# Designing a minibinder for a greasy patch edged with positive charge

The site on this TfoX N-terminal domain-containing protein from Bacteroidota poses a mixed chemical problem. Its strands and loops present methionines, phenylalanines and glycines alongside lysines and arginines, so a binder has to cover nonpolar surface while accommodating positive charge.

Target sequence: MEMEEKLASIGKISTKRMFGGHGLFHDGKMFGMIDSKGQQYLKADDSLKAEFEAKGAEKHKRMPYYSIPAEVVDDLDELLSWAKSAINATK

Starting minibinder, 67 residues: SDEEMTARDVVRLVRADGDPENIVDILAFAGYSAKEPEDRRILARALLREGRAIPRIARESARDILA

In silico complex, binder last:
Amino acid sequence: MEMEEKLASIGKISTKRMFGGHGLFHDGKMFGMIDSKGQQYLKADDSLKAEFEAKGAEKHKRMPYYSIPAEVVDDLDELLSWAKSAINATK
Amino acid sequence: SDEEMTARDVVRLVRADGDPENIVDILAFAGYSAKEPEDRRILARALLREGRAIPRIARESARDILA
Repeated sequence: MEMEEKLASIGKISTKRMFGGHGLFHDGKMFGMIDSKGQQYLKADDSLKAEFEAKGAEKHKRMPYYSIPAEVVDDLDELLSWAKSAINATK
Repeated sequence: SDEEMTARDVVRLVRADGDPENIVDILAFAGYSAKEPEDRRILARALLREGRAIPRIARESARDILA
């Protein structure tokens, strides 16, 4: 199941191809990304990043985006919780 | 080409966007994803072609991509 399909219940979710990767958008605002190796990341602010790191997320080298652990990607309820938190942090 | 279409899609996103943080994120990821030097040139050229039709921060990013 593709990431956009997994997150569809949130509403206003879209993906856009950007050369070798894909951006994840909610209502036009980027909150996540998928790199050319298929690694998914979610944006976090200062308060959210500590929560993500405690659960095994790792920061992208250059951007304030944090990797989604494989066990989270495979647990739809947890994935939706992470995505909603990231979307909220972009506001 | 596919790369030129992708560059035009990125331009469309940043042209319509009024949020500098969103523009920075879009362009940072697009530049990171454009691994080949030619892809980076395609992206930068598409942005610079827009001139003042895109926000200043997008024009600055395009110049940084070319540097």

All structures and all gains or losses in binding described here come from computation, and none has been checked by experiment. Each mutant carries one replacement in the binder and is compared with the baseline, the best design up to that point.

## 1. I54K

Problem: Binder Ile54 lies in a loop and makes no lasting contact with the target. What does lysine do here?

Solution: Predicted binding is much stronger, and this mutant becomes the baseline. Lys54 has no lasting contact either. Elsewhere, binder Met5, Val10 and Asp25 gain packing while Glu3 and Thr6 lose it, but the contacts do not readily explain so large a gain.

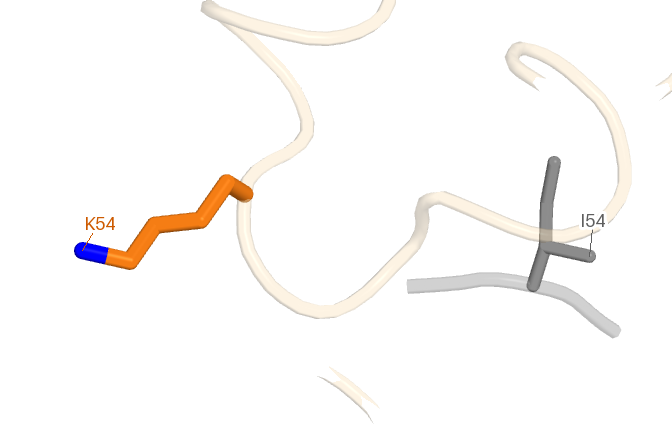
I54K, with the old binder overlaid on the new pose, the old side chain gray and the new one orange; target residues, otherwise blue, are too distant to appear. Throughout, dashed lines are the polar contacts of just the one model drawn; the discussion ignores those that don't recur across predictions.

## 2. D19A

Problem: Binder loop residue Asp19 forms a salt bridge with target Lys29. How does alanine compare?

Solution: The mutant is a poorer predicted binder and is set aside. Ala19 has no stable partner, and binder Glu21 also loses its bridge to target Lys43. Reduced charge pairing is the likely cost.

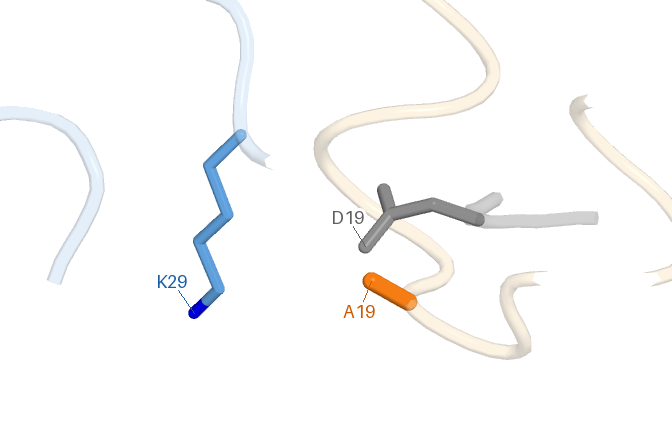
D19A beside target Lys29.

## 3. A7L

Problem: Ala7, in the binder's first helix, only grazes target Phe19. What follows from a larger nonpolar side chain?

Solution: The replacement is predicted to be very damaging, so Ala7 stays. Leu7 finds no lasting target contact, and binder Glu21, Asp39 and Glu60 each lose an interaction. Such scattered losses suggest that the bulk disturbs how the binder sits.

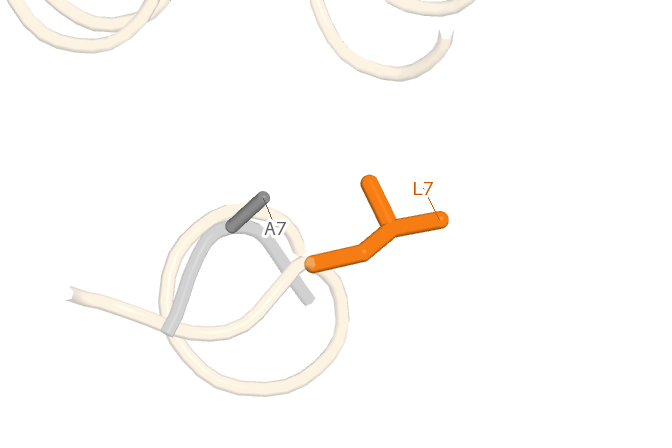
A7L, with the old binder overlaid on the new pose and no target residue near enough to draw.

## 4. E60Y

Problem: Glu60, in the binder's fourth helix, lies against target Arg62 and forms a salt bridge with it. What happens with tyrosine?

Solution: The change is predicted to be tolerated, with no clear gain, and the baseline stands. Tyr60 still rests on Arg62, where contact between ring and arginine may offset the lost bridge.

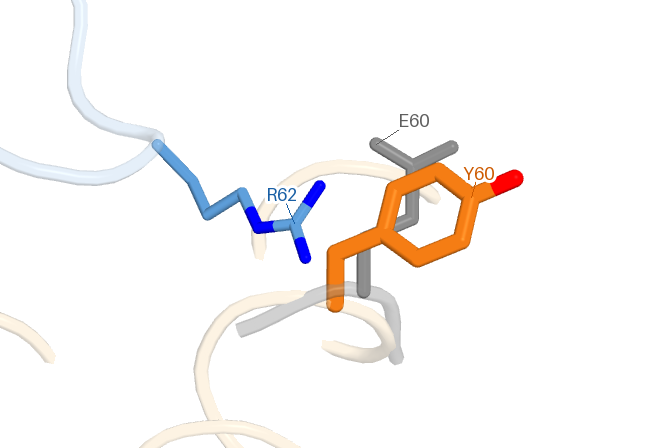
E60Y beside target Arg62.

## 5. N22T

Problem: Asn22, in the binder's second helix, hydrogen-bonds to the backbone of target Gly28 and Met30. How does threonine fare?

Solution: Predicted binding is weaker, and Asn22 is kept. Thr22 lies against target Phe25 but makes neither hydrogen bond. Its short, branched side chain probably cannot reach the groups that the amide engages.

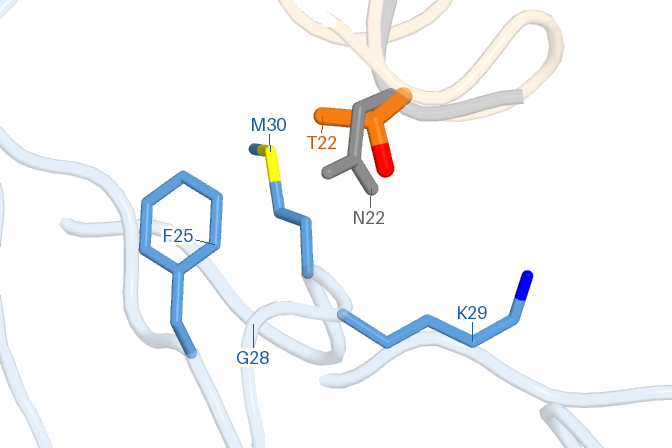
N22T among target Phe25, Gly28, Lys29 and Met30.

## 6. D39G

Problem: Asp39, in the binder's third helix, rests against target Phe19. What is the effect of glycine?

Solution: The calculation strongly disfavors it, and the baseline is unchanged. Gly39 loses the contact and the pose shifts, bringing binder Leu13 and Ile26 onto Phe19. Glycine may loosen the helix as well as removing packing surface.

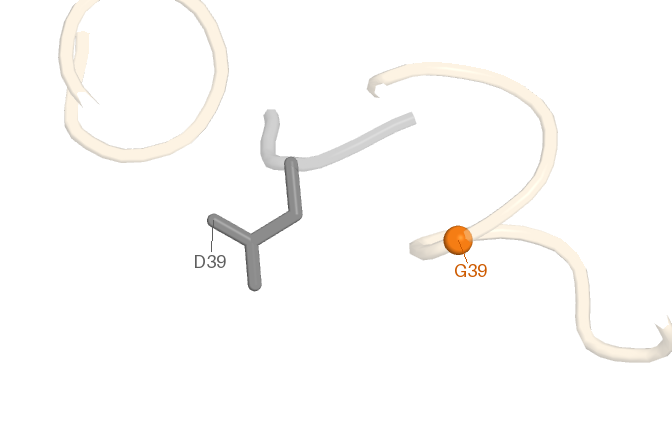
D39G, with the old binder overlaid on the new pose and no target residue within drawing range.

## 7. N22V

Problem: Valine is a nonpolar counterpart of threonine. What happens when it replaces binder Asn22, the partner of the target's Gly28 and Met30 backbone?

Solution: This replacement is predicted to be harmful and is dropped. Val22 only brushes target Phe25 and Met30. Its side chain cannot hydrogen-bond, which again points to the lost amide.

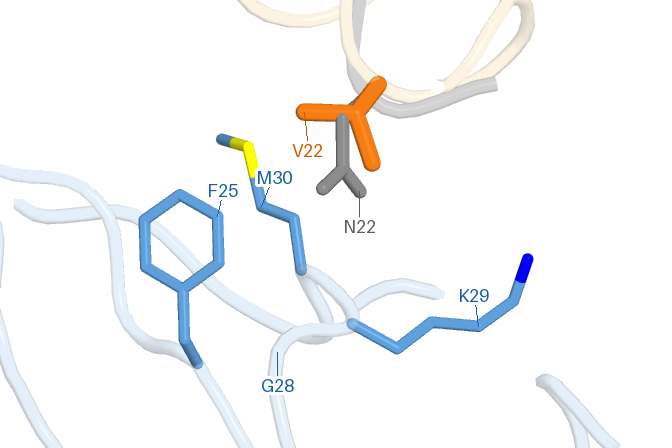
N22V among target Phe25, Gly28, Lys29 and Met30.

## 8. E21K

Problem: In the baseline, Glu21 of the binder's second helix forms salt bridges with target Lys29 and Lys43. What does reversing its charge do?

Solution: Predicted binding is far weaker, so Glu21 remains. Lys21 merely grazes target Thr90, and the bridge from binder Asp19 to Lys29 also disappears. Repulsion from the target lysines probably compounds the lost attraction.

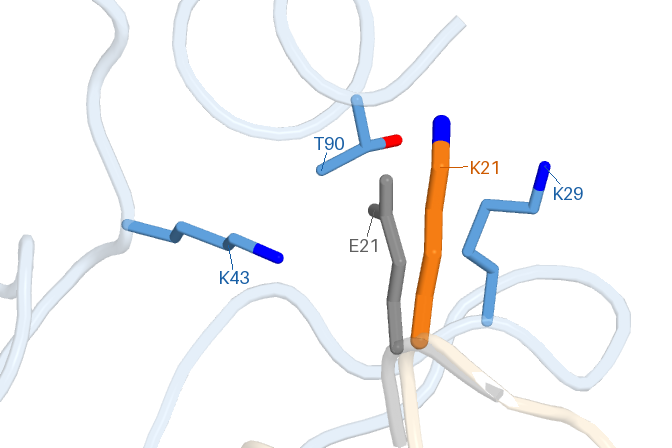
E21K with target Lys29, Lys43 and Thr90.

## 9. A28M

Problem: Ala28, in the binder's second helix, touches target Met63. How does the longer methionine fare?

Solution: The mutant is a better predicted binder, and A28M joins I54K in the baseline. Met28 contacts target Arg62 as well as Met63, so its flexible chain plausibly covers more of that loop. Other changes may contribute: binder Glu4 gains contacts with target Arg17 through Phe19, while binder Val10, Asp25 and Ile26 lose some packing.

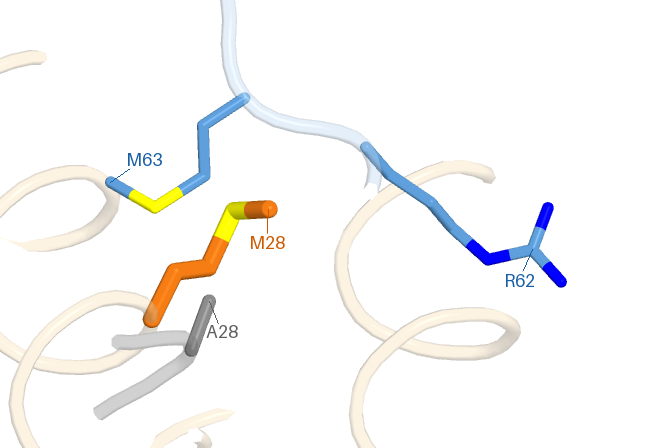
A28M beside target Arg62 and Met63.

## 10. S33T

Problem: Ser33, in the binder's second helix, lies against target Phe19. Does an added methyl group matter?

Solution: Predicted binding is about the same, and Ser33 is retained. Thr33 meets the same ring, suggesting that either small side chain serves.

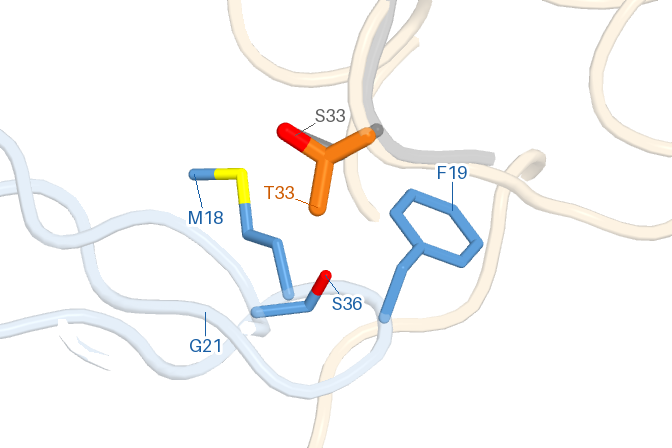
S33T with target Met18, Phe19, Gly21 and Ser36.

## 11. M28Y

Problem: Binder Met28 lies against target Arg62 and Met63. What does an aromatic ring do in its place?

Solution: Tyrosine is disfavored by the calculation, so methionine stays. Tyr28 touches the same residues, but binder Phe29 loses contact with target Gly23. A rigid ring may fit this spot less well than a flexible chain.

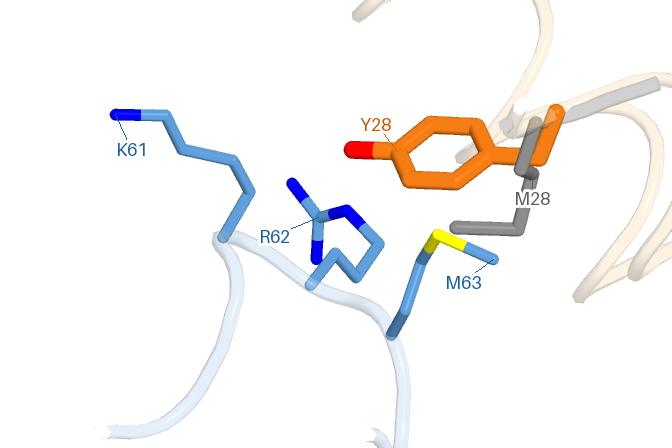
M28Y with target Lys61, Arg62 and Met63.

## 12. K54R

Problem: In the current baseline, binder Lys54 just brushes target Pro64. How does arginine compare?

Solution: The swap is predicted to be harmless but no real improvement, and Lys54 is kept. Arg54 settles against Pro64, while binder Glu21 loses its bridge to target Lys43. The two long, positive side chains appear interchangeable here.

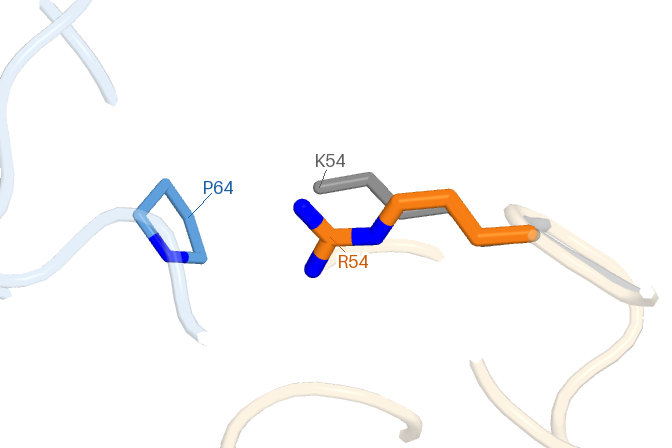
K54R beside target Pro64.

## 13. Y32E

Problem: Tyr32, in the binder's second helix, leans on target Lys61. What comes of placing an acid there?

Solution: Predicted binding hardly changes, and the baseline holds. Glu32 forms a salt bridge with Lys61 and both touches and hydrogen-bonds to target His60. The cost of stripping water from a carboxylate may cancel these gains, as may binder Phe29's lost contacts with target Gly23 and Met63.

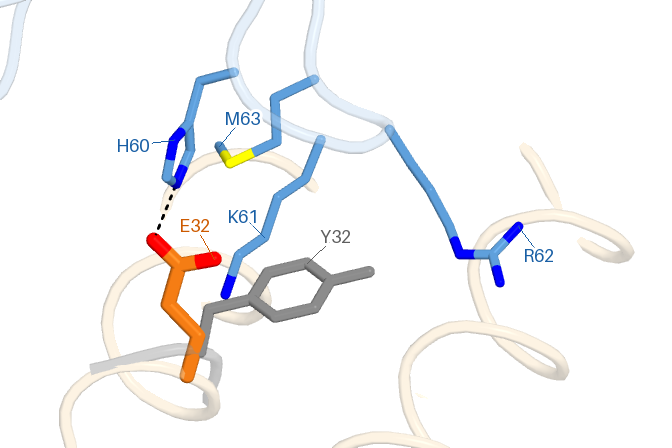
Y32E with target His60, Lys61, Arg62 and Met63.

## 14. A34I

Problem: Binder loop residue Ala34 touches target Phe19. What is the effect of the bulkier isoleucine?

Solution: The result is a poorer predicted binder, which is not carried forward. Ile34 still touches Phe19, but binder Asp2 and Glu4 lose contacts along target Arg17 and Met18. The bulk may displace the binder's N-terminal segment.

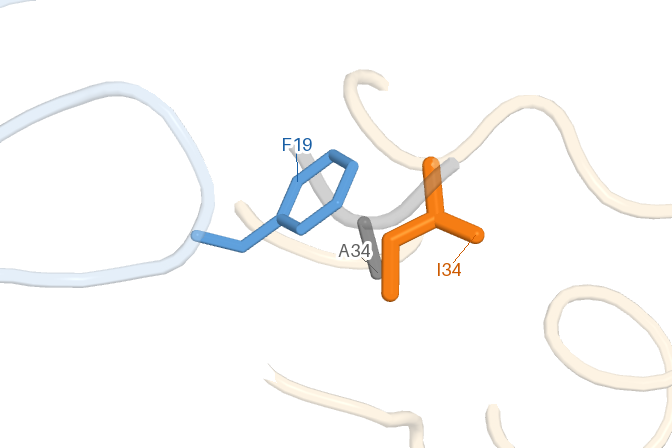
A34I beside target Phe19.

## 15. F29L

Problem: Phe29, in the binder's second helix, sits among target Met18, His22, Gly23, Met30, Met33 and Met63. How does leucine perform?

Solution: Leucine is predicted to be damaging, and Phe29 remains. Of those partners, Leu29 keeps only Met18 and Met33. The broad ring probably fills this methionine-lined surface more completely.

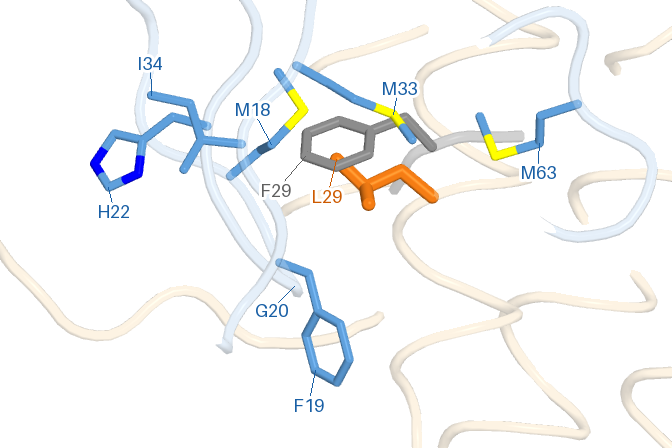
F29L with surrounding target residues, including Met18, His22, Met33 and Met63.

## 16. E3P

Problem: Glu3, in the binder's N-terminal loop, makes only glancing contact with target Arg17. What does proline do?

Solution: The calculation is essentially indifferent, so Glu3 stays. Pro3 makes the same faint contact, suggesting that this side chain contributes little.

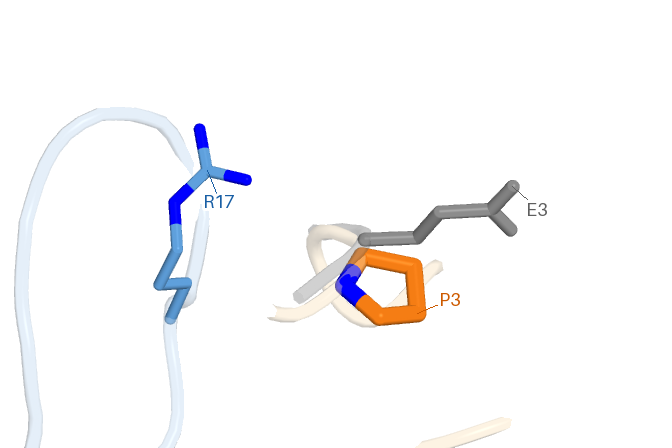
E3P beside target Arg17.

## 17. N22M

Problem: Binder Asn22 touches target Lys29 while hydrogen-bonding to the Gly28 and Met30 backbone. How does a long, flexible methionine compare?

Solution: Predicted binding is weaker, and the baseline is retained. Met22 lies against Lys29 and Met30 without the hydrogen bonds. As with threonine and valine, nonpolar contact apparently cannot make up for the amide.

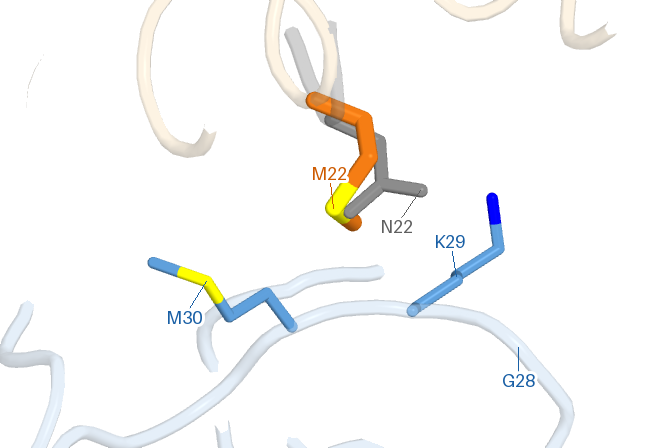
N22M with target Gly28, Lys29 and Met30.

## The resulting design

The best design overall is mutant 9, which carries I54K and A28M and is a far better predicted binder than the starting protein.

Final sequence: SDEEMTARDVVRLVRADGDPENIVDILMFAGYSAKEPEDRRILARALLREGRAKPRIARESARDILA

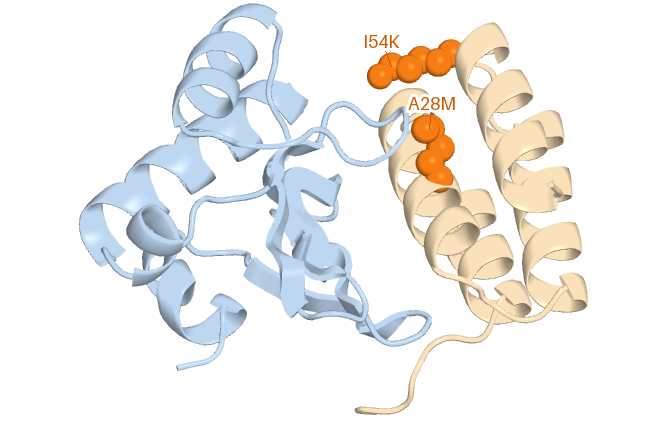
The whole final complex, with the target pale blue, the binder pale orange and the replaced side chains, Met28 and Lys54, as orange spheres.

## What this target wants from a binder

The predictions favor an interface built on the binder's second helix. Phe29 supplies an aromatic ring for the target's methionine patch, and Asn22 supplies an amide for its exposed backbone. At binder position 28, flexible methionine against target Arg62 and Met63 is preferred to alanine or tyrosine.

Around this core, the calculations favor acids at binder positions 19 and 21, facing target Lys29 and Lys43. They also prefer lysine or arginine to isoleucine at binder position 54, for reasons the contacts leave unclear. Binder positions 3, 32, 33 and 60 each tolerate the one replacement tried.

The predictions argue against a positive charge at binder position 21, losing the amide at 22 or trading the ring at 29 for leucine. Near target Phe19, they favor keeping binder Ala7 and Ala34 small and avoiding glycine in place of Asp39.